Designing a minibinder against a Bradyrhizobium WGR domain-containing protein

The binder covers a stretch of β-sheet and its bordering loops on a WGR domain-containing protein from an unclassified Bradyrhizobium. This surface mixes small hydrophobic side chains with serines and arginines.

Target sequence: MALQFHRAVEHLEVWSASSNGFSFVITYESPNGPGFHGRPGYMASWRPLRVSKGATKIGGSPFDTFAQAEEACNAMLMHLQTHR

Starting binder, 78 residues: GEVVKGKPPTEEDLKELRRQASRELEKERREGKNYPAELLRRVKRLARKYKNVSIELLFDKDGRIKAVIIEPIEEEEQ

A model of the two together, with the target as the first chain:
């Protein structure tokens, strides 16, 4: 099943979704934002929900489009489900 | 005292909880506040009528609260 992302904050480019005990967050890093360091794009990360651990960046971040970040999150979800 | 256990939230419960958390964050920002522990406590209080809810704060690169991330935690099989 594909992740269903929702906007976490109305006026900010932050989205989250969860499935099967894993949380995914996509954010857009803008060149004009405070603390910008790196290339602009969509950053994707995941973390487990049942333990207190920090998020792990998904390889390929930053992505050029939101759809690419979503695809990476869905691929990571499939991988995590296989190695539970 | 007795601890009242909540129920798992429905999708509508999650939408409402996220809306409430967003309002708390907006209020925090309007008042010029950046107190992560206090904000987290307020959001956790809103959510205590539910079980299996994860609440996390996302911070920007300057250490200010950027978002409140709320996700349901699926129950494990017995």
């Amino acid at each position: 099943m594909a992740l269903q992302f929702h906007r976490a904050v109305e006026h900010l480019e932050v989205w989250s979704a969860s499935s099967n005990g894993f949380s995914f967050v996509i954010t857009y890093e803008s060149p004009n934002g405070p603390g910008f360091h790196g290339r602009p794009g969509y950053m994707a990360s995941w973390r487990p929900l049942r333990v207190s651990k920090g998020a792990t960046k998904i390889g390929g971040s930053p992505f050029d489009t939101f759809a690419q970040a979503e695809e990476a999150c869905n691929a990571m979800l499939m991988h995590l489900q296989t190695h539970r | 005292g007795e601890v009242v256990k909540g129920k798992p939230p429905t999708e509508e419960d999650l939408k409402e909880l996220r809306r409430q958390a967003s309002r708390e964050l907006e209020k925090e920002r309007r008042e010029g506040k950046n107190y992560p522990a206090e904000l987290l406590r307020r959001v956790k209080r809103l959510a205590r009528k539910y079980k299996n809810v994860s609440i996390e704060l996302l911070f920007d690169k300057d250490g200010r609260i950027k978002a409140v991330i709320i996700e349901p935690i699926e129950e494990e099989e017995q």

Every structure here, and every verdict on whether binding improves, declines or holds, is computed rather than measured.

At the start, the binder's first helix places R18 against target H6. Its first strand carries E56 and L58, its second carries K66, I69 and E71, and the following loop meets target N20, L49 and R50. All substitutions are in the binder, and each design is built from and compared with the best design so far.

1. What does R29K + D62Y + E71R + I73W do to the starting design? Result: A much weaker binder is expected, with no reliable placement on the target. Binder E71 had hydrogen-bonded to target S16, S18 and the A17 backbone, and I73 had rested against target L49 and R50. Arginine cannot accept hydrogen bonds as glutamate does, which is one plausible cause.

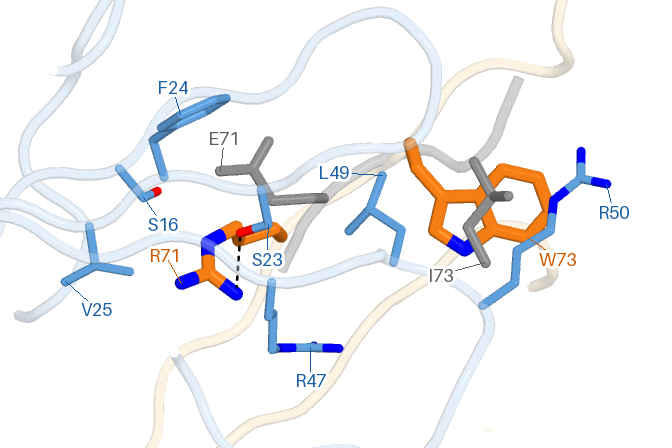
E71R and I73W near target S16, L49 and R50, with old side chains gray, new ones orange and target residues blue. Throughout, dashed lines are the polar contacts of just the one model drawn; a bond that most other predictions lack is treated as absent in the text.

2. How does R29K + L58K + D62E + E74D fare? Result: It is predicted to destabilize the complex. The binder's loop aspartate keeps E74's hydrogen bonds to target N20 and R50. Binder position 58, however, leaves target V14 for V25 and T27, and a charge beside valine may be costly.

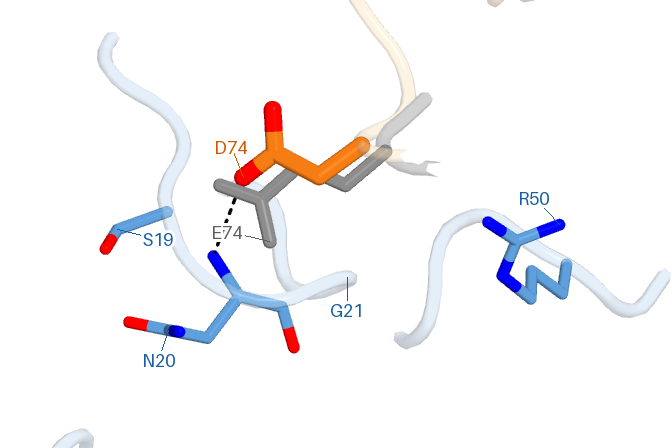
E74D beside target N20 and R50.

3. What follows from R18I + L58Q + I69L + P72L? Result: Predicted binding is far weaker, and the binder's position becomes uncertain. Isoleucine cannot supply R18's hydrogen bond to target H6, while glutamine puts a polar group where L58 met target V14. Either could contribute.

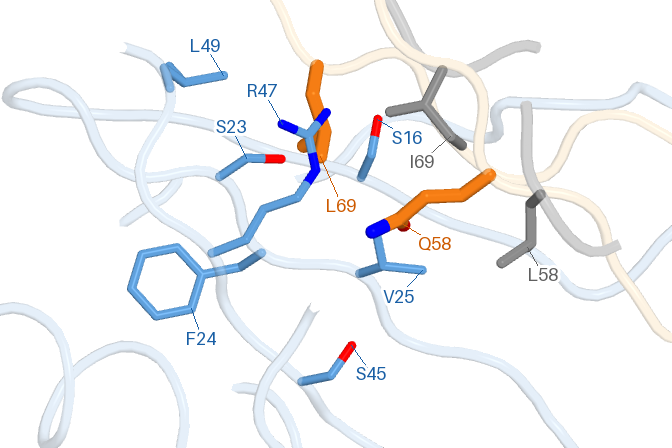
I69L and L58Q, overlaid on the earlier pose, near target S16 and V25.

4. And R29E + L58I + P72F + I73L? Result: These are predicted to destabilize the complex greatly. The binder's helix gains a hydrogen bond from its new glutamate to target H11, and L73 preserves the loop's packing. But I58 loses target V14, perhaps because its branching fits less well than leucine's.

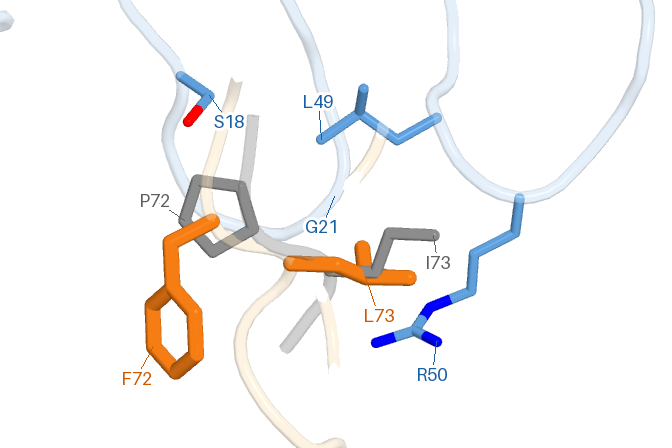
I73L and P72F with target S18, L49 and R50.

5. Where does S54V + D62Y + E74D + E76K lead? Result: This design is expected to be a weaker binder. Binder V54 gains packing against target L49, but D74 loses its hydrogen bonds this time, and E76's salt bridge to target R50 disappears. Lysine is probably a poor neighbor for that arginine.

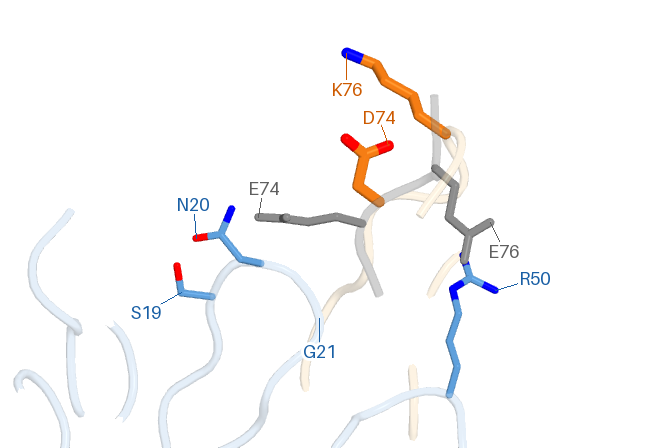
E74D and E76K near target N20 and R50.

6. What about R18K + D62E + A67M + I73K? Result: Strong destabilization is predicted, and no dependable arrangement emerges. Lysine replaces the binder isoleucine that lay against target L49 and R50, possibly trading hydrophobic contact for repulsion, though the other substitutions may share the blame.

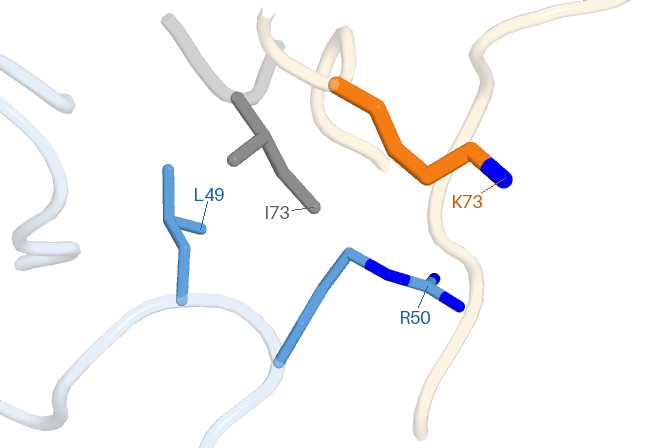
I73K beside target L49 and R50.

7. How does the complex respond to E56D + V68G + E71Y + P72F? Result: It is predicted to be much less stable, with no trustworthy geometry. Shortening binder E56 may strain its salt bridge to target R47. Tyrosine removes the carboxylate facing the target serines, and glycine may loosen the binder's strand.

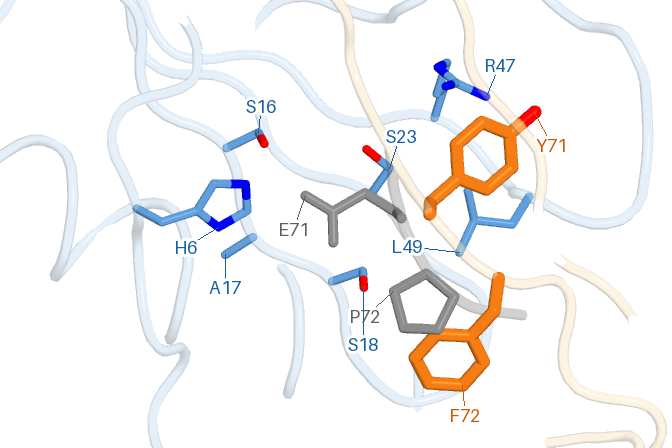
E71Y and P72F, overlaid on the earlier pose, near target S16, A17 and S18.

8. What comes of L58Y + I69M + E71D + E74H? Result: The design is expected to bind far more weakly and cannot be placed reliably. Aspartate keeps E71's charge but may not reach target S16 and S18, and tyrosine may crowd target V14.

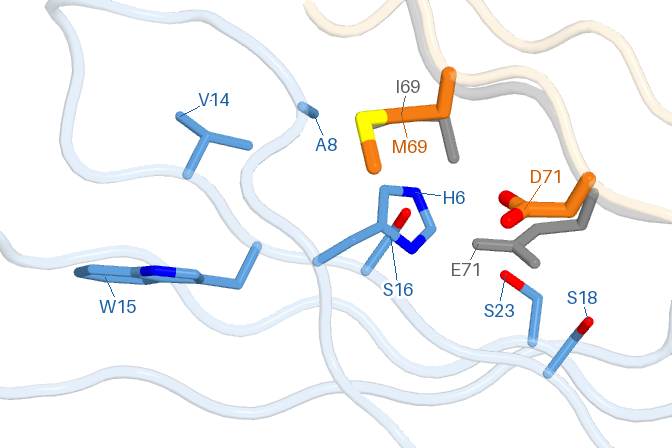
E71D and I69M, overlaid on the earlier pose, near target V14, S16 and S18.

9. What would you expect from R18E + E56D + E71S + E74F? Result: A much weaker binder is predicted, its docking unresolved. The original side chains engaged target H6, R47, the serines and N20, respectively, so disturbing these polar contacts together probably costs too much.

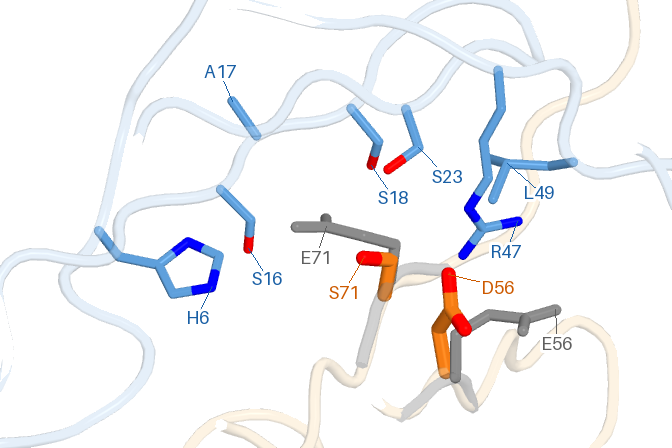
E71S and E56D, overlaid on the earlier pose, near target S16, S18 and R47.

10. How does S22N + A67V fare? Result: The pair is predicted to stabilize the complex and is carried forward. On the binder's second strand, A67 only grazed the target, whereas valine nestles against target A8, V9, L12 and V14. On the helix, N22 now meets target V9. Fuller coverage of this hydrophobic patch is the likely benefit, though neither substitution is tested alone.

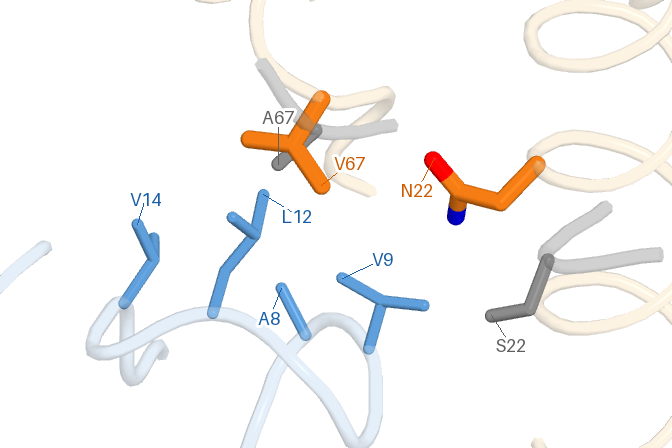
A67V and S22N with target A8, V9, L12 and V14.

11. What happens with R18I + E56M? Result: The expected binding is far weaker, without a dependable pose. These nonpolar side chains can form neither the hydrogen bond to target H6 nor the salt bridge to target R47, suggesting that at least one of those links matters.

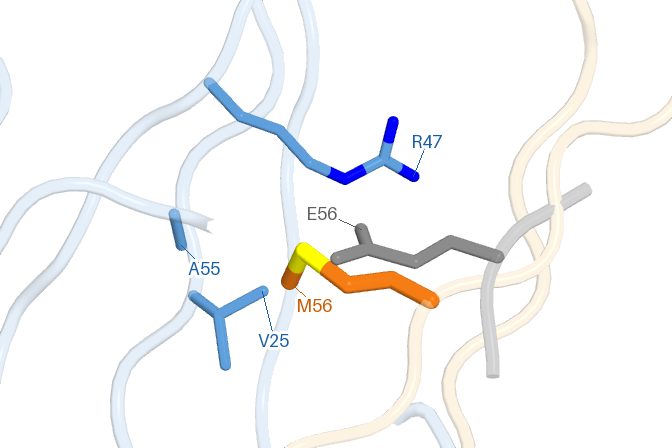
E56M near target V25, R47 and A55.

12. And G6P + E28M + Y35V + F59Y? Result: This is expected to be a stronger binder, and it becomes the best design so far. None of these positions touches the target consistently, before or after, so their contacts do not explain the gain. An effect on the binder's own fold is possible.

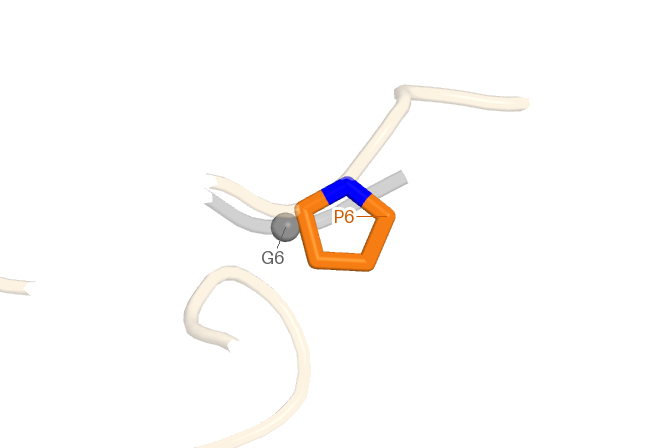
G6P, with no target residue near enough to draw.

13. Where does R18E + E56G + K61M + E74K lead? Result: Marked destabilization is predicted. Binder K61, which by now forms a salt bridge with target E29, gives way to a methionine against target M43 and P62. The binder shifts, gaining contacts with target S52 but losing the R47 salt bridge and some packing on V14. Removing polar anchors may let it slide.

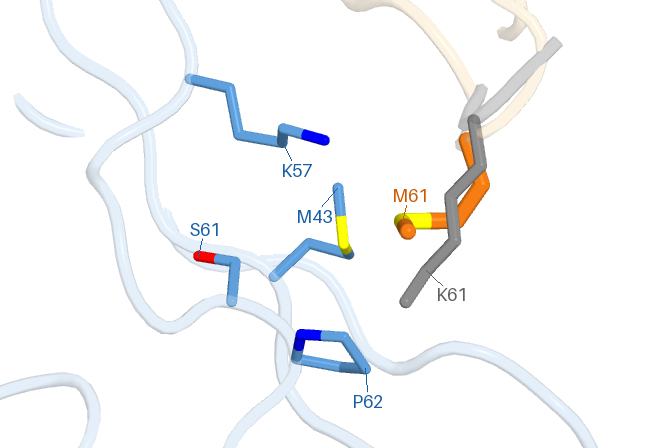
K61M near target M43 and P62, with the old binder overlaid on the new pose.

14. What does I69L + E71K do? Result: It is expected to give a much weaker binder. Binder E71, which now also reaches target H6, surrenders its hydrogen-bond network, and lysine bonds to target S23 instead. L69 only skims the sheet, and the binder's loop loses contacts with target R50. The serine patch seems to prefer an acceptor.

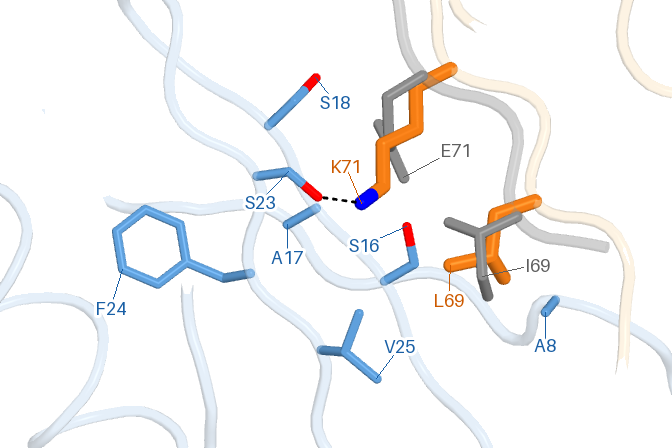
E71K and I69L with target S16, S18 and S23.

15. What about L14E + I69V + I73L + E76L? Result: These are predicted to destabilize the complex severely. Binder L73 again retains its packing, but the smaller V69 scarcely reaches target S16, and L76 abandons the salt bridge to target R50. Binder L58 also moves off target V14, and K61 loses target E29. These losses probably add up.

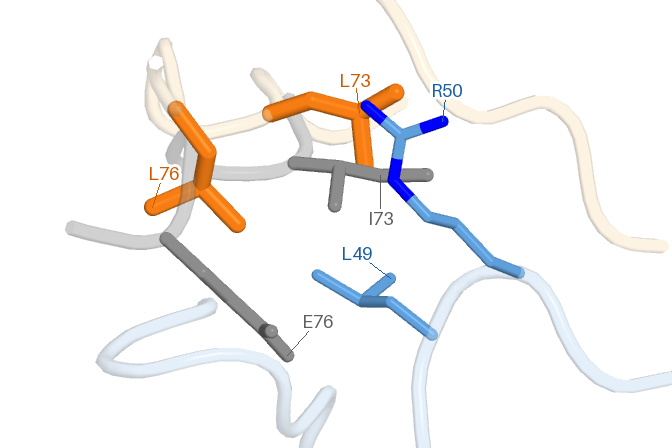
I73L and E76L beside target L49 and R50.

16. How does K66F + E71N compare? Result: A weaker binder is expected. Binder F66 keeps target V14 and adds P34, while N71 retains a hydrogen bond only to target S16. That thinner network, with losses at binder L58, K61 and E74, may outweigh the new contacts.

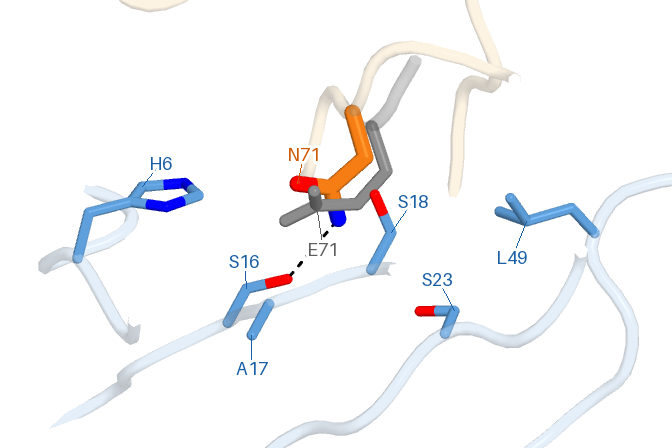
E71N near target H6, S16 and S18.

17. What follows from K66R + V67I + V68A + I69L? Result: The complex is predicted to be far less stable. Binder I67 holds target A8 and V9 but loses L12 and V14, and the unchanged E71 loses its bond to the target A17 backbone. Together, these conservative substitutions may unseat the strand.

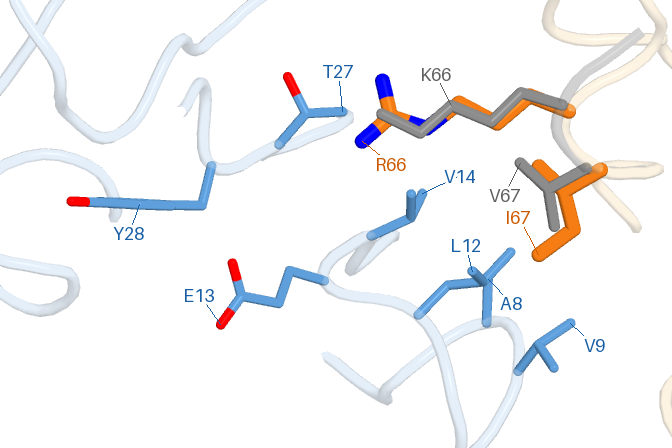
V67I and K66R with target A8, V9, V14 and T27.

The overall best is design 12, carrying G6P + S22N + E28M + Y35V + F59Y + A67V. It is expected to be a much stronger binder than the start, and its interface is modelled with confidence.

Final sequence: GEVVKPKPPTEEDLKELRRQANRELEKMRREGKNVPAELLRRVKRLARKYKNVSIELLYDKDGRIKVVIIEPIEEEEQ

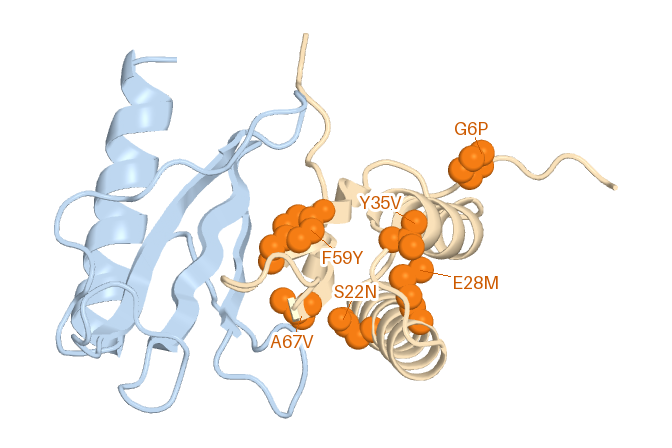
The final complex, with the target pale blue, the binder pale orange and side chains that differ from the start as orange spheres.

What, then, does this target want? The predictions favor compact hydrophobic side chains on the binder's strands: V67 against target A8, V9, L12 and V14, L58 against V14, and I69 over S16. Binder N22 adds contact with target V9, and I73 covers target L49 and R50.

They also favor glutamate at binder position 71 to accept hydrogen bonds around target S16 and S18. Other preferred binder-to-target pairings are R18 with H6, E56 with R47, K61 with E29, E74 with N20, and E76 with R50.

Avoid replacing binder E71, stripping away those polar partners, placing positive charge near target R50, or assuming that similar hydrophobic residues are interchangeable. Because the substitutions come in groups, each positional preference remains an inference.